Mutating a nanobody against a PAS domain-containing protein

The surface covered by this nanobody took in helices, strands, loops and the N-terminal segment of its target, a PAS domain-containing protein from the Patescibacteria group. All structures and binding effects described here were computed, not measured.

Target sequence: MAEDTHHEHLIKELTQLLEPVLTGSPQAVYLYLDDTHKACNQKFADLIGYTSPEEWVANENPIDDVDEEDQERTVKAYMNASTNLKASEEKINLVKKDGEKISVEVIFVPLSYRNEIFVLHFIERR

Starting nanobody: DVQLQESGGGSVQAGGSLTLSCTASGLNVGSMILGWYRQAPGKERELIATITSRGVIVYKDSVQGRFIITRDNTGDNTKSTVTLQMNRLKPEDTAVYYCNTRYLGLSRQTWGQGTRVTVSS

The predicted pose of the binder on its target:
């Protein structure tokens, strides 16, 4: 209960703080704390075939948006970014809602906020 | 908060096997990454294996093929057991092994107390 409430407050705060990036970025952008506390811009929702950010946020299995062959590498990049505060880049395939695979470049940007490190993602279709 | 209870450490001869177990209890543990790290005397703590809530596994290269991580979640998302089957153990595997939990997208971690594994030549 306290932990779930904390992530709920944190995602709301981060979304407000990052609104200029989410609305102003020419790239698809998302942030992910856990499967039920995440946010993205419309460009990301469009990129992977969702109607809206809200529809994507309602999907509680976002790892399925990453091609199975790229999932381990993606998780490893996430963990390195959030553990070591080091940005990285991965070329991976995403799987759209309709099952189509698309090739992307994902930049993992770790940021510190309130004694936590979270990871902001910028995505560009290749 | 998450509670961790580890078991399964001990002493074995080189070439032997051990199974480590950790039960994680907490409100959302079924959604967390579970894993094992180890620390040998004089060395930094290092990742051995992790497994996400959806079954995505990462291994340290030197244990790939020898160690097997698995997890079993309860249906109400409040309890998970993570198991590390360690096969063909080598003296280099001697360390204190720690159960660990975290969310993928955040740096905050919870650590177990550690369980010692000793591998004799």
């Amino acid at each position: 209960m306290a932990e779930d409430t904390h992530h709920e407050h944190l995602i709301k705060e981060l979304t407000q703080l990052l609104e200029p990036v989410l609305t102003g970025s020419p790239q698809a952008v998302y942030l992910y704390l856990d499967d039920t506390h995440k946010a993205c811009n419309q460009k990301f929702a469009d990129l992977i075939g969702y109607t809206s950010p809200e529809e994507w946020v309602a999907n509680e299995n976002p790892i399925d948006d990453v091609d199975e062959e790229d999932q381990e590498r993606t998780v490893k990049a996430y963990m390195n970014a959030s553990t070591n505060l080091k940005a990285s880049e991965e070329k991976i395939n995403l799987v759209k809602k309709d099952g189509e695979k698309i090739s992307v470049e994902v930049i993992f940007v770790p940021l510190s906020y309130r004694n936590e490190i979270f990871v902001l993602h910028f995505i560009e279709r290749r | 908060d998450v509670q961790l209870q580890e078991s399964g450490g001990g002493s074995v001869q080189a070439g032997g096997s051990l199974t480590l177990s950790c039960t994680a209890s907490g409100l959302n543990v079924g959604s967390m990454i579970l894993g094992w790290y180890r620390q040998a005397p004089g060395k930094e703590r290092e990742l051995i294996a992790t497994i996400t809530s959806r079954g995505v596994i990462v291994y340290k290269d030197s244990v790939q093929g020898r160690f097997i991580i698995t997890r079993d979640n309860t249906g109400d998302n409040t309890k998970s057991t993570v198991t590390l089957q360690m096969n063909r153990l080598k003296p280099e595997d001697t360390a204190v092994y720690y159960c660990n939990t975290r969310y993928l997208g955040l740096s905050r971690q919870t650590w177990g107390q550690g369980t010692r594994v000793t591998v004799s030549s």

Numbering runs sequentially along each chain, without an antibody scheme. Each trial mutated the best design so far, called the reference.

Trial 1 was Thr52Phe/Arg102Gln/Gly105Tyr/Leu106Ser. In CDR2, Thr52 lay against target Val75. In CDR3, Arg102 hydrogen-bonded to target Ser82 and Thr83, Gly105 paired backbones with target Leu33, and Leu106 touched target His7, Leu33 and Glu116. Predictions suggested that the set may render the binder far less potent than the reference. No reliable pose emerged, and no single mutation could be blamed.

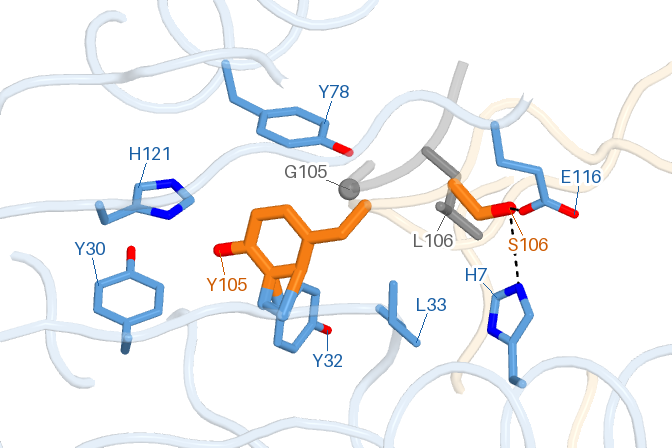
Gly105Tyr and Leu106Ser near target His7, Leu33 and Glu116, with old side chains gray, new ones orange and target residues blue. In every panel, a dashed line is a polar contact in that particular model; the text goes by what most predictions agree on, which may be fewer bonds.

Trial 2, Leu27Phe, changed a CDR1 residue resting on target Met1. It was expected to leave the complex about as strong as before. The ring also reached target Glu3 and Asp4, but acidic residues probably offered it little. Leu27 stayed.

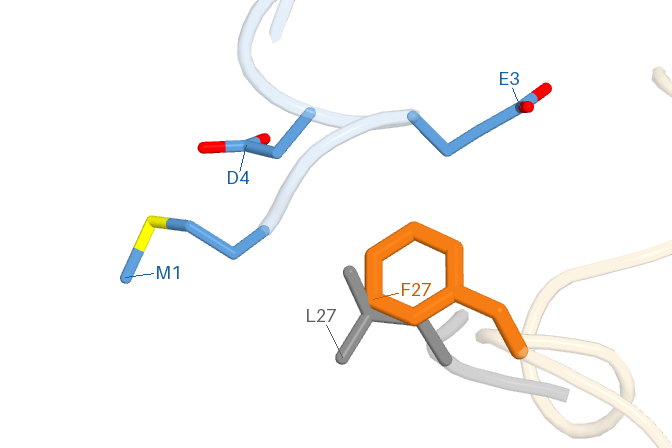
Leu27Phe beside target Met1, Glu3 and Asp4.

Trial 3, Leu104Phe, altered the CDR3 residue nestled against target Tyr32, Val75 and Tyr78. Computed binding was weaker. Phenylalanine kept those partners and added target Met79, and binder Asp61 gained a salt bridge to target Lys76. However, binder Ser107 lost its hydrogen bonds to target Ile117, suggesting that the ring displaced the neighboring loop.

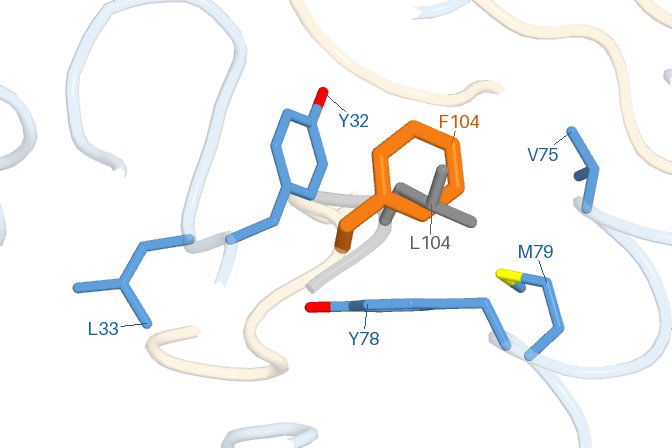
Leu104Phe among target Tyr32, Val75, Tyr78 and Met79.

Trial 4 was Leu106Phe/Ser107Gly. Leu106 still touched target His7, Leu33 and Glu116, while Ser107 hydrogen-bonded to the backbone of target Ile117. Given this pair, predicted binding dropped sharply. Phe106 retained only target Glu116, which Gly107 merely grazed, so this stretch of CDR3 had apparently lost its anchorage.

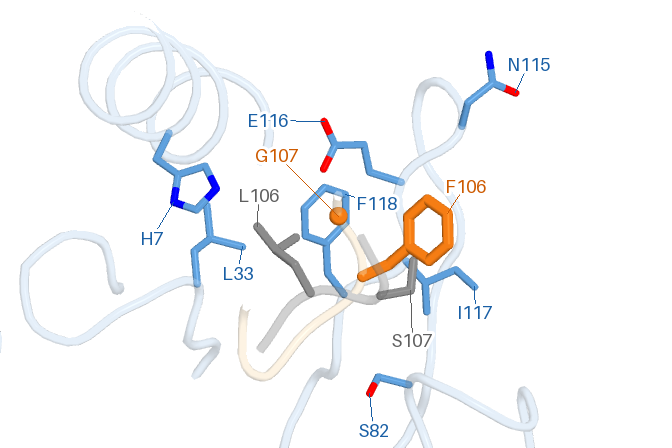
Leu106Phe and Ser107Gly near target His7, Leu33, Glu116 and Ile117.

Trial 5, Arg102Ser/Gly105Ser, replaced the arginine bonded to target Ser82 and Thr83 and the glycine paired with target Leu33. Modelling indicated that it may make the binder more potent, and it became the reference. Ser102 made no lasting contact, while Ser105 formed a backbone hydrogen bond to target Ser82. Binder Leu104 and Leu106 gained target Met79, although Leu106 left target His7 and Leu33. Settling both leucines against a methionine may have outweighed the losses, but neither mutation was tested alone.

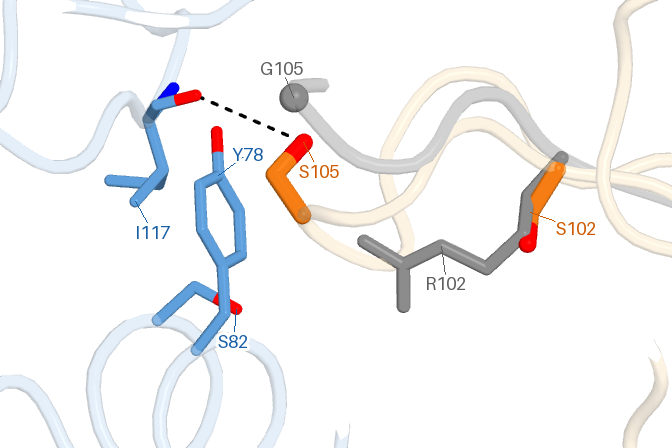
Gly105Ser and Arg102Ser near target Tyr78, Ser82 and Ile117, with the old binder overlaid on the new pose.

Trial 6, Ser105Asp, changed the residue now bonded to target Ser82. It was expected to weaken the complex greatly. Aspartate lay against target Tyr78 without that bond, and binder Leu106 lost target Met79. A carboxylate is costly to shield from water, which may explain its poor fit here.

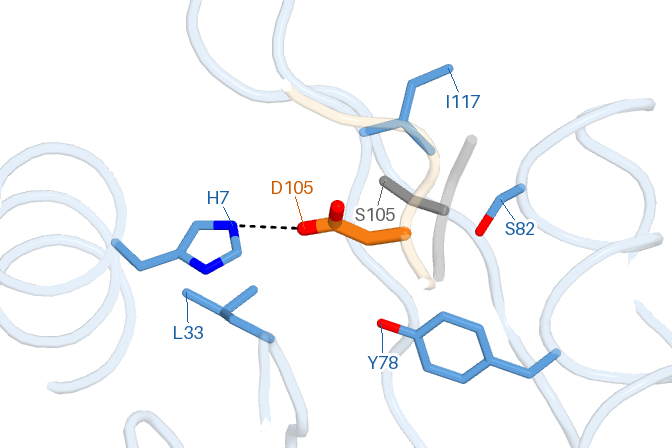
Ser105Asp near target Tyr78, Ser82 and Ile117.

Trial 7, Thr52Gly, removed a side chain that by now only brushed target Val75. The computed result was much weaker binding. Gly52 held no steady contact, the pose moved, and binder Leu104 lost target Tyr32, Tyr78 and Met79. Threonine may have mattered more for shaping CDR2 than for direct contact.

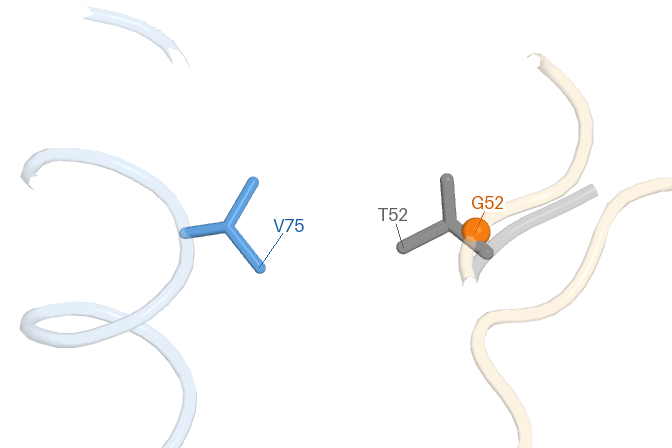
Thr52Gly beside target Val75.

Trial 8 was Val56Met/Tyr59Phe, in CDR2. Val56 sat against target Ile63, Gln71 and Val75, whereas Tyr59 had no stable partner. With both mutations, modelled binding fell steeply. Met56 traded target Ile63 for Glu72, and Phe59 stayed out of contact. The binder shifted and its Leu104 lost target Tyr32, perhaps because methionine was too long for the valine's place.

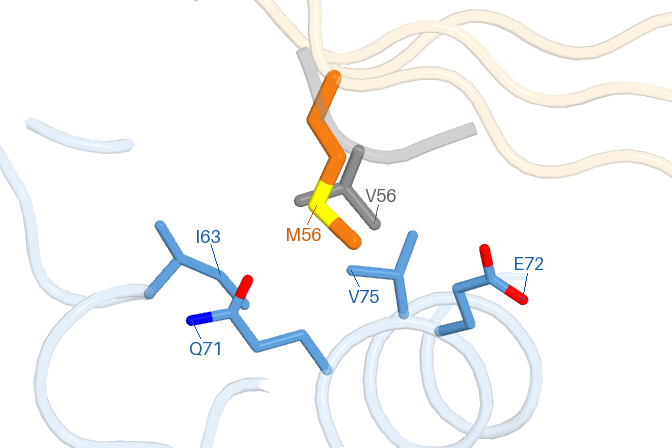
Val56Met among target Ile63, Gln71, Glu72 and Val75.

Trial 9 was Asn28Tyr/Ile57Arg/Val58Asn/Arg108Leu. Asn28 hydrogen-bonded to target Asp4, Ile57 skimmed target Glu72, Val58 leaned on target Val75 and Lys76, and Arg108 engaged target His6 and Glu116. Calculations suggested that the set may leave the binder far less potent. The complex could not be modelled with confidence, possibly because polar and nonpolar contacts were disturbed together.

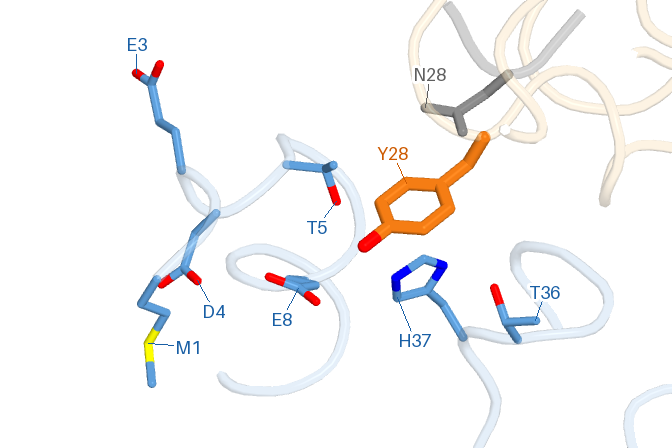
Asn28Tyr near target Met1, Glu3, Asp4 and Thr36.

Trial 10, Val56Phe, revisited the valine against target Ile63, Gln71 and Val75. A much weaker complex was expected. Phe56 kept the first two but lost Val75, the pose changed, and binder Ser105 lost its bond to target Ser82. As with methionine, the extra bulk probably did not fit.

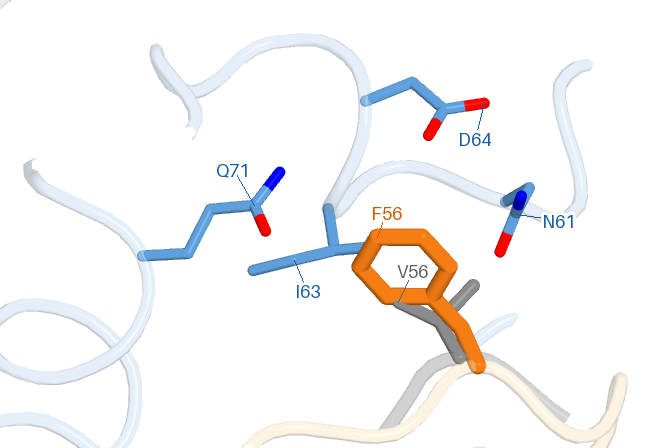
Val56Phe near target Ile63 and Gln71, with the old binder overlaid on the new pose.

Trial 11, Ser107Gly, changed a serine that now made only glancing contact with target Glu116. Computed binding was far weaker, and no trustworthy pose was found. So faint a contact did not explain this, though glycine may have made CDR3 too flexible.

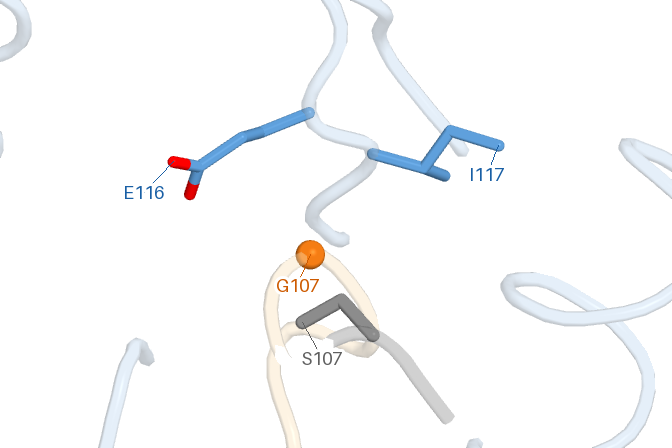
Ser107Gly beside target Glu116 and Ile117.

Trial 12 was Thr52Met/Ser53Arg/Arg54Trp/Ile57Asp. Thr52, Ser53 and Ile57 lightly touched target Val75, Asp35 and Glu72, respectively. Arg54 formed a salt bridge with target Asp35 and hydrogen bonds with target Asn61 and the Glu60 backbone. Given these mutations, predicted binding dropped heavily. In a shifted pose, Met52 reached target Met79 and Asp57 paired with target Lys76, but Trp54 touched only target Val75 and Arg53 scarcely met target Asp35. Losing the polar network was a plausible cause.

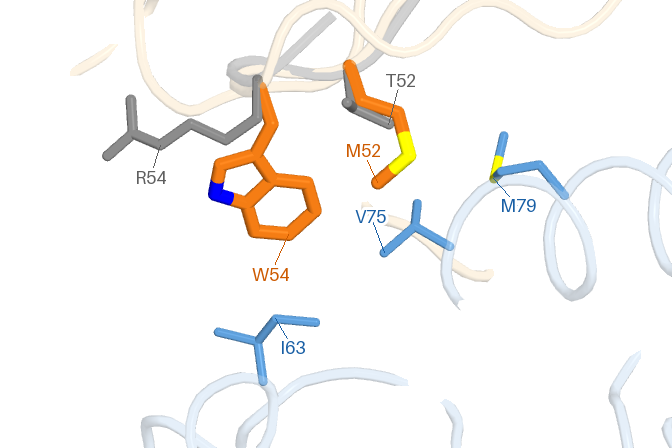
Arg54Trp and Thr52Met near target Ile63, Val75 and Met79, with the old binder overlaid on the new pose.

Trial 13 was Asn28Thr/Leu34Met/Ser53Lys/Ser105Gly. Asn28 bonded to target Asp4 and Ser105 to target Ser82, while Ser53 grazed target Asp35 and Leu34 had no steady contact. Predictions indicated that the set may render the binder much less potent. Lys53 bonded to target Asp35, Glu60 and Asn61, but Thr28 and Gly105 made only faint contacts, and binder Leu104 lost target Met79. Losses in CDR1 and CDR3 may have masked any gain from lysine.

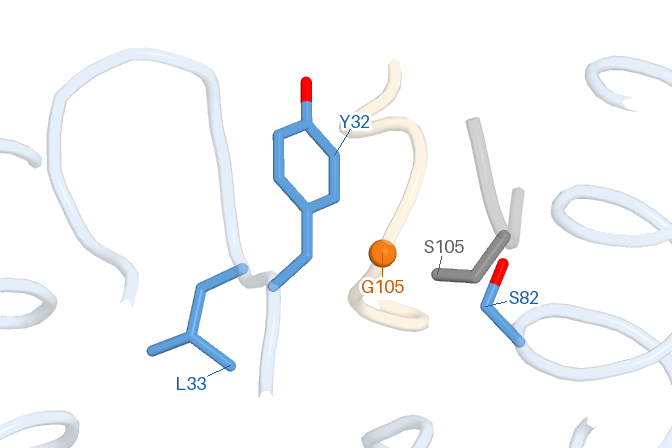
Ser105Gly near target Tyr32, Leu33 and Ser82, with the old binder overlaid on the new pose.

Trial 14, Asn28Leu, replaced the CDR1 asparagine bonded to target Asp4. It was expected to strengthen the complex and became the reference. Leucine lay along target Ala2, Glu3 and Asp4, and binder Tyr103 also reached Asp4. Broader packing may have repaid the loss of the asparagine's bond and of the binder's contacts from Ser105 to target Ser82 and Leu106 to target Met79.

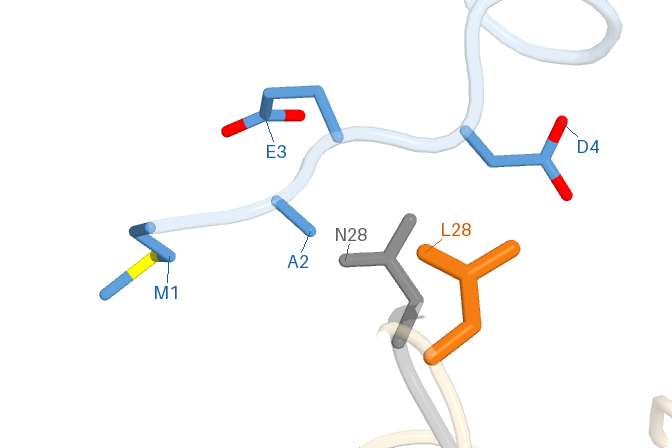
Asn28Leu beside target Ala2, Glu3 and Asp4.

Trial 15 was Leu28Asn/Val29Lys/Ser53Lys/Ile57Thr. Leu28 covered target Ala2, Glu3 and Asp4, Val29 had no regular partner, and Ser53 and Ile57 brushed target Asp35 and Glu72, respectively. Computed binding was tighter, making this the reference. Asn28 and Thr57 made only light contact, and Lys29 met target Met1. Lys53 took over the bonds from binder Arg54 to target Asp35, Glu60 and Asn61, while binder Gly30 and Ser31 gained hydrogen bonds to Asp35. This richer network probably helped, although Ser53Lys had also appeared in the unfavorable trial 13 and could not be credited alone.

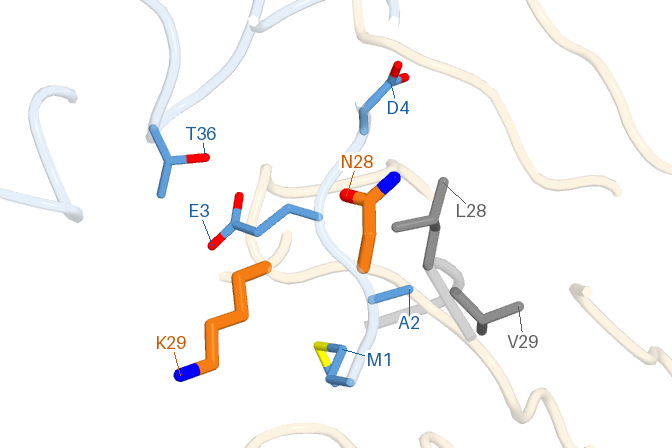
Leu28Asn and Val29Lys near target Met1, Ala2 and Asp4.

That design was the best overall, with a confidently modelled interface and predicted binding far better than at the start. It carried Val29Lys/Ser53Lys/Ile57Thr/Arg102Ser/Gly105Ser, with position 28 back to asparagine.

Final nanobody: DVQLQESGGGSVQAGGSLTLSCTASGLNKGSMILGWYRQAPGKERELIATITKRGVTVYKDSVQGRFIITRDNTGDNTKSTVTLQMNRLKPEDTAVYYCNTSYLSLSRQTWGQGTRVTVSS

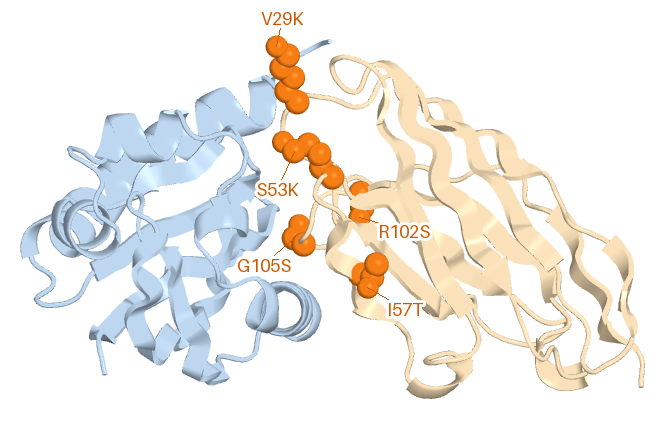
The final complex, with the target pale blue, the binder pale orange and side chains differing from the start as orange spheres.

For this target, the predictions favor aliphatic side chains on the nonpolar patch: binder Leu104 against target Tyr32, Tyr78 and Met79, Leu106 on target Met79, and Val56 and Val58 around target Val75. They favor basic and polar partners for the acidic residues, with binder Gly30, Ser31 and Lys53 at target Asp35, Arg54 at target Asp64, and Tyr103 and Arg108 at target Asp4. Small polar residues suit binder positions 52, 105 and 107. The predictions argue against extra bulk at binder positions 56 and 104, aspartate at 105, and glycine at 52 or 107, even where the existing side chain makes little contact.